The target is UPF0312 protein SAS2572 from Staphylococcus aureus.

Target sequence: MTNFTFDGAHSSLEFQIKHLMVSKVKGSFDQFDVAVEGDINDFSTLKATATIIPSSINTKNEARDNHLKSGDFFGTDEFDKITFVTKSVSESKVVGDLTIKGITNEETFDVEFNGVSKNPMDGSQVTGVIVTGTINRENYGINFNQALETGGVMLGKDVKFEASAEFSISE

Starting nanobody, numbered sequentially: EVQVVESGGGLVQPGGSLRLSCAASGFASTFIVEAMGWYRQAPGNQHERVAIIGREGNTDYPDSVKGRFTISRDNAKNTGYLQMNSLKSEDTAVYYCATYLQGYSLRVAEYWGQGTQVTVSS

Predicted structure:
């Protein structure tokens, strides 16, 4: 069985959402962790749990970040974790239970496996994945919006994300 | 107070061109014009969006004007422009500029001009 150690310094979780039809709000969650069990040589054995700290949200604008932490969005005073627990892992897809604001839905995300790199000097190994997907925030009770007098809504419902997770591995 | 002022309307023959301008002013420098849009209303109809542009230059147009209308903006002047080419009689309407200001949070404030008449007739 493979021992996986999450490397937060070389990992990231970024997201974006449409704003006013033609703009995007972009940000990251600066604190998250991924625990993995199984054998890196057999993806069917892999189980992972990602834990994201929603109060670590960072859109590079303090007032916007405070609004995103409020009850209009993540409600971080009441809900201090977002979790994703995998059910099925392959080289191209991951299926699992995503929990935001206490609401759990099964989600399927795309995976790009980056292979295993070995250090010939000491035999240490590094691996990583890129996970991408789209989440409908309304399925998690995040319904904040503003109807525009001109028609339509201020904020899109679909949140696109890219997670890059890097691990040190050993046997 | 926030002001949005349109100009450039007028009478033109079918196939002609007009360029509308929209100037936004009267707000503190901490507010950003997140988007500017052009909307039109013919008598008896609802407002129809004909163009919108974001602060980074991304645009959107309905099929009715795509290829004929071009929106642009000068962020330093908080001014938007609508170049209207190959005008048709069905383009006759009052054209309104809408300006979307963002300050603190994700909310925006919508401000409209008084409108400028565009008439396309032979």
């Amino acid at each position: 069985m493979t021992n996986f150690t999450f490397d937060g310094a070389h990992s990231s979780l970024e997201f974006q959402i449409k704003h006013l039809m033609v703009s995007k709000v972009k940000g990251s969650f600066d604190q998250f962790d991924v625990a993995v069990e199984g054998d890196i040589n057999d993806f069917s054995t892999l189980k992972a749990t990602a834990t994201i700290i929603p109060s670590s949200i960072n859109t590079k604008n303090e007032a916007r970040d405070n609004h995103l932490k409020s009850g209009d969005f993540f409600g971080t005073d009441e809900f201090d974790k977002i979790t994703f627990v995998t059910k099925s892992v392959s080289e191209s897809k991951v299926v699992g239970d995503l929990t935001i604001k206490g609401i759990t839905n099964e989600e399927t995300f795309d995976v790009e496996f980056n292979g295993v790199s070995k250090n010939p000097m000491d035999g240490s190994q590094v691996t990583g994945v890129i996970v991408t997907g789209t989440i409908n925030r309304e399925n998690y009770g995040i319904n904040f919006n503003q109807a525009l007098e001109t028609g339509g809504v201020m904020l899109g419902k679909d949140v696109k994300f890219e997670a890059s997770a890097e691990f040190s591995i050993s046997e | 107070e926030v002001q949005v002022v349109e100009s450039g309307g007028g009478l033109v023959q079918p196939g002609g061109s007009l360029r509308l301008s929209c100037a936004a002013s009267g707000f503190a420098s901490t507010f950003i014009v997140e988007a500017m849009g052009w909307y039109r209303q013919a008598p008896g109809n609802q407002h129809e969006r004909v163009a919108i542009i974001g602060r980074e230059g991304n645009t959107d147009y309905p099929d009715s004007v795509k290829g004929r209308f071009t929106i642009s903006r000068d962020n330093a002047k908080n001014t938007g422009y609508l170049q209207m080419n190959s005008l048709k009689s069905e383009d006759t309407a009052v054209y309104y500029c809408a300006t979307y200001l963002q300050g603190y949070s994700l909310r925006v404030a919508e401000y409209w001009g008084q409108g400028t008449q565009v008439t396309v007739s032979s």

All structures and binding outcomes here are computed predictions, not measurements.

## Round 1

Problem: The starting binder has no reliable docking position, so V108 in its CDR3 has no known partners. Does V108->I weaken or strengthen its predicted grip?

Solution: Neither. Both designs fare equally poorly, and we keep the original.

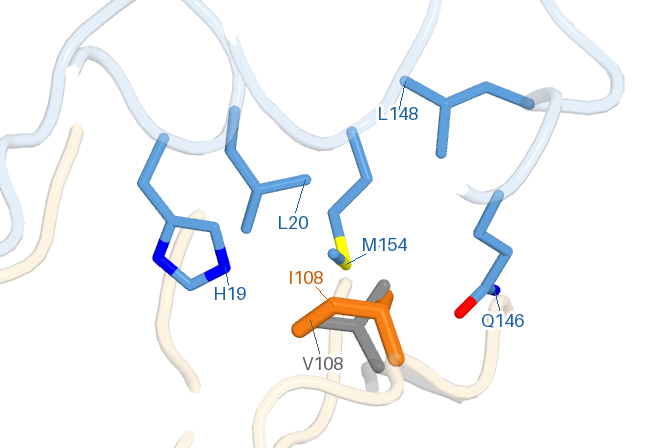
V108->I, with the old side chain gray, the new one orange, and target H19, L20, Q146, L148 and M154 blue. Throughout, dashed lines are the polar contacts of just the one model drawn; only those that persist from model to model count as bonds in the text.

## Round 2

Problem: With no contacts to guide us, how does E34->H/S105->E/R107->N, spanning CDR1 and CDR3, fare against the start?

Solution: Just as poorly. Its predicted placement remains uncertain.

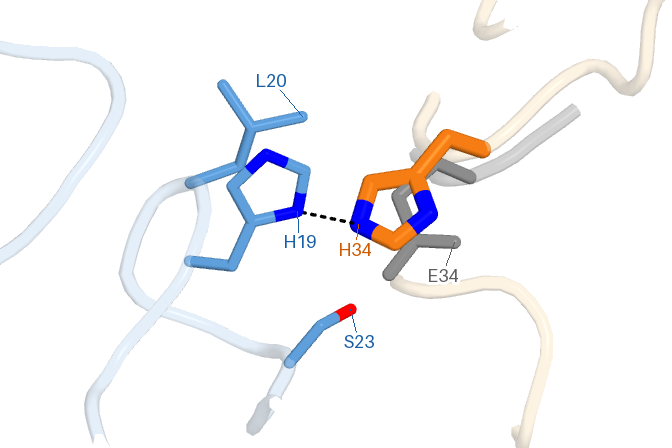
E34->H with target H19, L20 and S23.

## Round 3

Problem: I52->M/N58->W/S105->N alters CDR2 and CDR3 residues whose partners are likewise unknown. Does it tighten or loosen the modelled complex?

Solution: Neither. The binder still fails to settle, and the start stands.

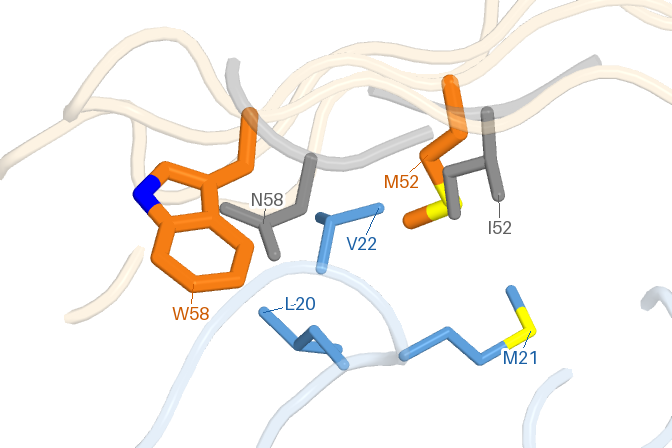
I52->M/N58->W with target L20, M21 and V22.

## Round 4

Problem: L106->E makes a CDR3 leucine, with no established contacts, acidic. Is the target predicted to be held more firmly?

Solution: No, just as poorly, with no dependable interface to interpret. We keep leucine.

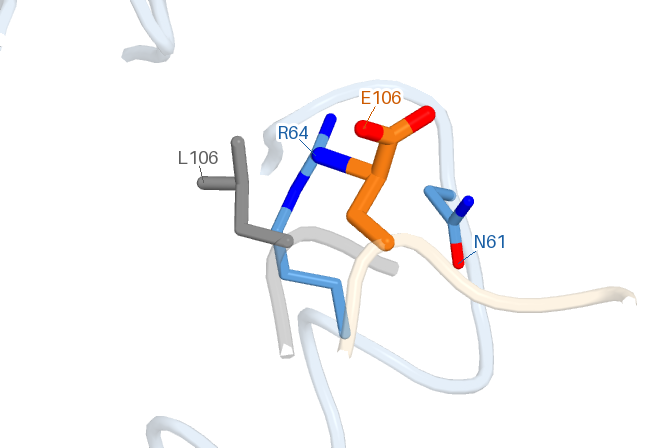
L106->E with target N61 and R64, the old binder superimposed on the new pose.

## Round 5

Problem: Y104->D swaps a CDR3 aromatic, also without known partners, for a short acid. Does the predicted grip weaken or strengthen?

Solution: It strengthens, giving the best design so far. The binder now docks, with D104 against the target's helical A63. Perhaps tyrosine is too bulky there; nothing in this contact points to a need for charge.

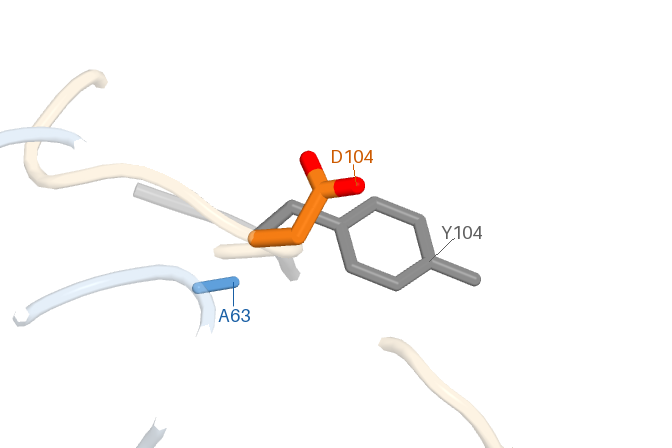
Y104->D with target A63.

## Round 6

Problem: Binder L106 now nestles against target R64, L68 and F73, with backbone hydrogen bonds to H19 and H67. How does L106->S fare against the best design so far?

Solution: It is predicted to fare worse, so leucine stays. The docking becomes unreliable, probably because small, polar serine cannot fill this largely hydrophobic site.

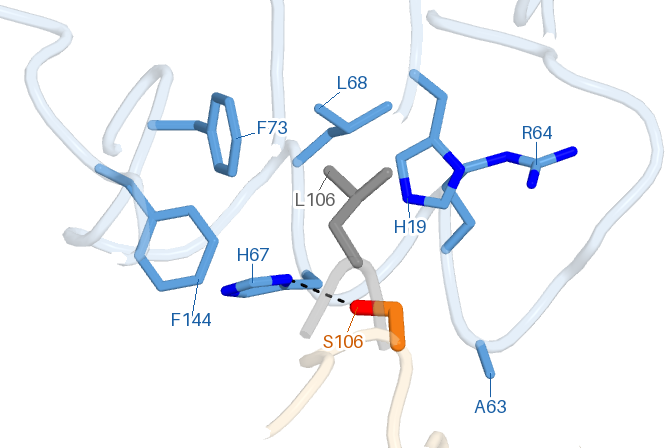
L106->S with target H19, R64, H67, L68 and F73.

## Round 7

Problem: Binder E34 touches target H19 and L20 and hydrogen-bonds to S23. Binder R107 meets target F144, while V108 contacts target L20 and M154, with a backbone hydrogen bond to Q146. Does E34->S/R107->Y/V108->I tighten or loosen the modelled complex?

Solution: It loosens it and is dropped. No trustworthy arrangement remains. Losing glutamate's contacts may matter, but we cannot separate the three mutations.

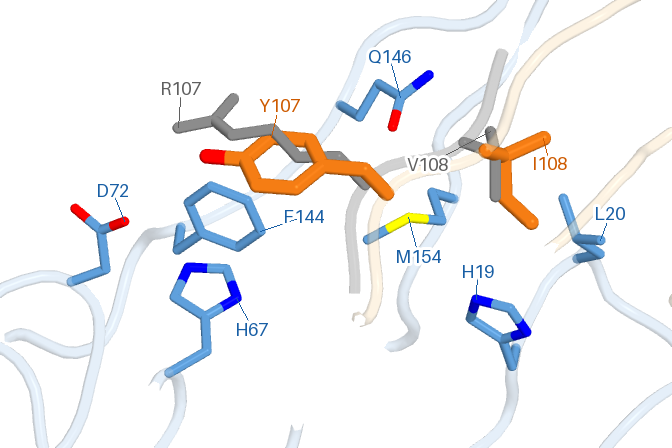
R107->Y/V108->I with target L20, H67, F144, Q146 and M154.

## Round 8

Problem: In CDR3, Y100 touches target L20 and hydrogen-bonds to T150, R107 meets target F144, and A109 has no steady partner. Is Y100->F/R107->Y/A109->K expected to hold the target more firmly?

Solution: Yes, and all three carry forward. F100 lies against L20 and T150 without the hydrogen bond, Y107 reaches target H67 as well as F144, and K109 makes no lasting contact. Binder E34 adds packing against target S23. Broader aromatic contact may explain the gain, though no mutation is isolated.

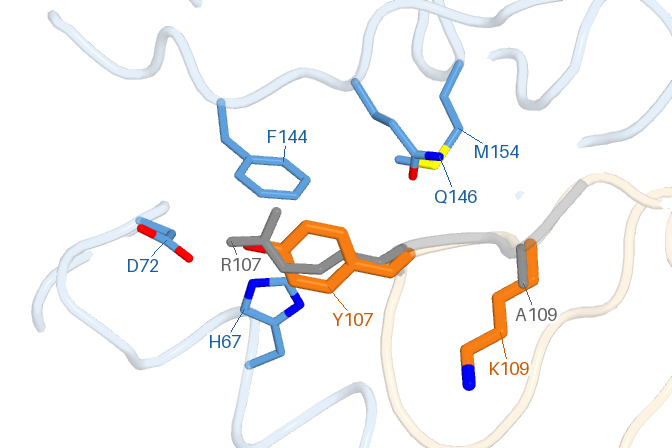
R107->Y/A109->K with target H67, D72, F144, Q146 and M154.

## Round 9

Problem: T59 in CDR2 grazes target V22. In CDR3, F100 rests on target L20 and T150, and S105 brushes target H67. Does T59->L/F100->D/S105->Y weaken or strengthen the predicted grip?

Solution: It weakens it greatly and is discarded. The binder loses its defined placement. Burying a charge beside L20 could be costly, as could crowding H67 with tyrosine.

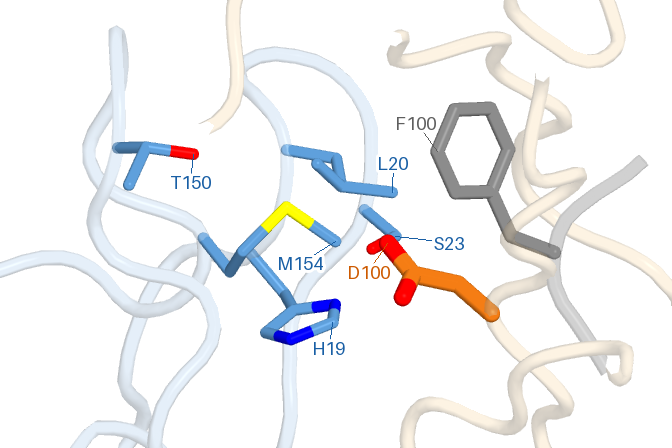
F100->D with target H19, L20, S23, T150 and M154.

## Round 10

Problem: Binder D104 skims target A63 and R64. Binder L106 contacts target R64, L68 and F73, with a backbone hydrogen bond to H67, while Y107 meets target H67 and F144. How does D104->P/L106->F/Y107->F fare?

Solution: Far better in the prediction, becoming the best design so far. P104 only grazes A63. F106 keeps leucine's packing partners, adds target H19, V25, M154 and L155, and has a backbone hydrogen bond to H19. F107 adds target Q146 and M154.

Binder S105 gains packing and a backbone hydrogen bond with R64, plus a hydrogen bond to H67. Binder E34 loses packing and a hydrogen bond with target S23, and binder A35 eases off target L20. Fuller hydrophobic burial probably outweighs these losses, and proline may stiffen the loop, but the credit belongs to the combination.

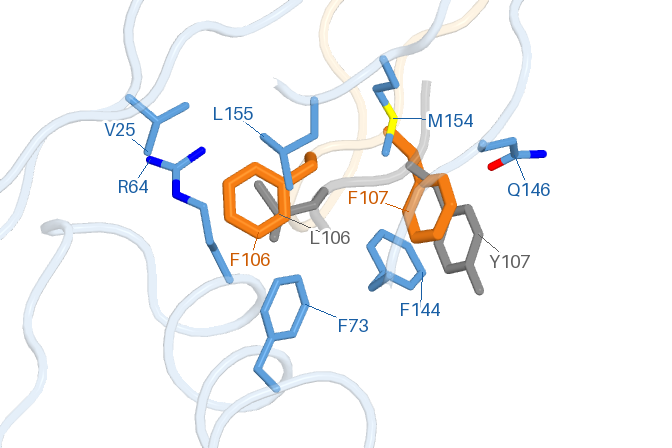
L106->F/Y107->F with target V25, R64, F73, F144, Q146, M154 and L155.

## Round 11

Problem: A35 in CDR1 brushes target L20 and V22, N58 in CDR2 leans on V22, and F106 fills the site around target L68 and F73. Does A35->I/N58->V/F106->N tighten or loosen the modelled complex?

Solution: It loosens it sharply and is set aside. No credible docking survives. Losing the ring at 106 is a likely cause, echoing serine there, although the other mutations may contribute.

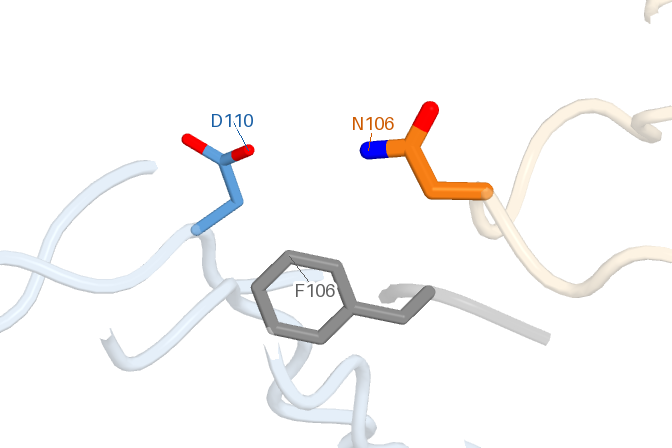
F106->N with target D110, the old binder superimposed on the new pose.

## Round 12

Problem: Binder E34 touches target L20 and has a backbone hydrogen bond to S23. Binder I52 meets target V22, and S105 both touches and hydrogen-bonds to target R64 and H67. Is E34->L/I52->L/S105->W predicted to hold the target more firmly?

Solution: No, far less firmly, so none is kept. The interface becomes uncertain. Tryptophan may crowd the helix and disrupt serine's hydrogen bonds, but it is not tested alone.

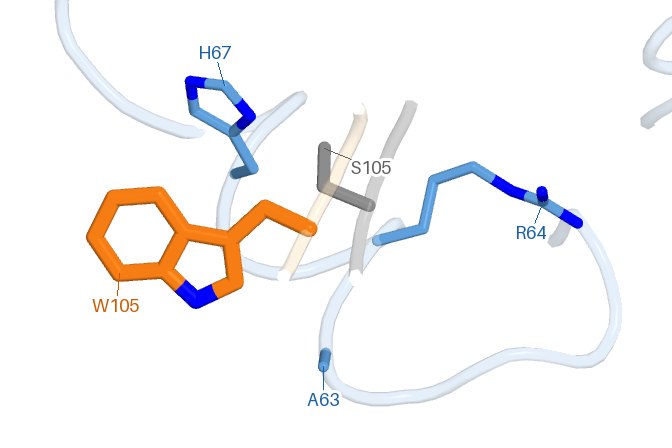
S105->W with target A63, R64 and H67.

## Round 13

Problem: Binder N58 contacts target V22, while binder F100 and V108 share target L20, with F100 also touching T150. Does N58->Y/F100->T/V108->M weaken or strengthen the predicted grip?

Solution: It weakens it severely and is rejected. The binder can no longer be placed reliably. Disturbed packing around L20 is plausible, as is excess bulk beside V22.

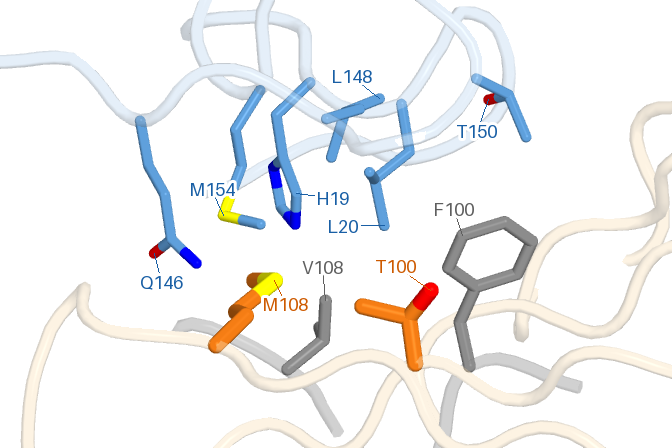
F100->T/V108->M with target H19, L20, Q146, L148, T150 and M154.

## Round 14

Problem: Q102 in CDR3 makes only glancing contact with target R64. How does Q102->M fare against the best design so far?

Solution: About equally in the prediction, so glutamine stays. M102 rests against target H19, binder E34 regains its lost contacts with target S23, and binder A35 returns to target L20. The contacts do not explain why no benefit follows.

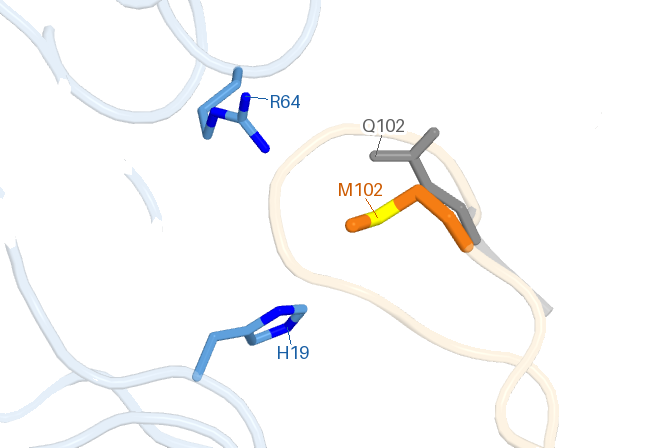
Q102->M with target H19 and R64.

## What the predictions favor

The overall best design combines rounds 5, 8 and 10: EVQVVESGGGLVQPGGSLRLSCAASGFASTFIVEAMGWYRQAPGNQHERVAIIGREGNTDYPDSVKGRFTISRDNAKNTGYLQMNSLKSEDTAVYYCATFLQGPSFFVKEYWGQGTQVTVSS

It carries Y100->F/Y104->P/L106->F/R107->F/A109->K and is predicted to bind far better than the start, with moderate confidence in its interface.

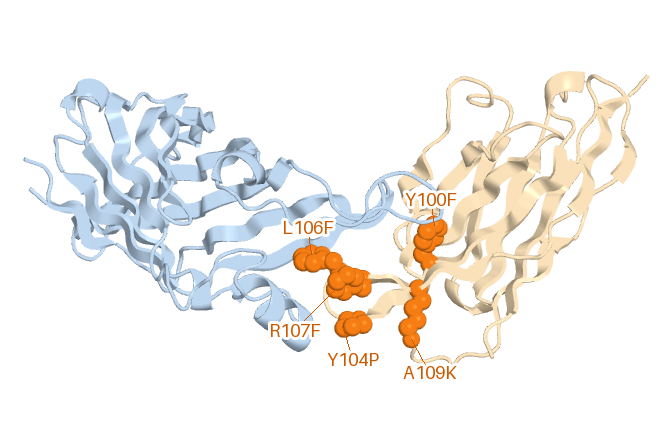
The whole final complex, with the target pale blue, the binder pale orange and the mutated side chains as orange spheres.

The predictions favor an aromatic CDR3: F106 in the hydrophobic site formed by target V25, L68, F73, M154 and L155, F107 against target H67 and F144, and F100 against target L20 and T150. Beside the target helix, they favor compact residues: aspartate or proline at 104, and hydrogen-bonding serine at 105.

Around this core, binder E34 and V108 cover target L20, and binder I52 and N58 cover target V22. Binder E110 hydrogen-bonds to target T150 and the backbone of E149, despite the nearby like charge. Framework Y39 and W112 meet target T150, and framework R49 meets target M21; neither these nor E110 is varied.

Single mutations argue against tyrosine at 104 and serine at 106. Less directly, the combinations disfavor small polar or charged residues at 100, bulky rings at 105, and replacing E34.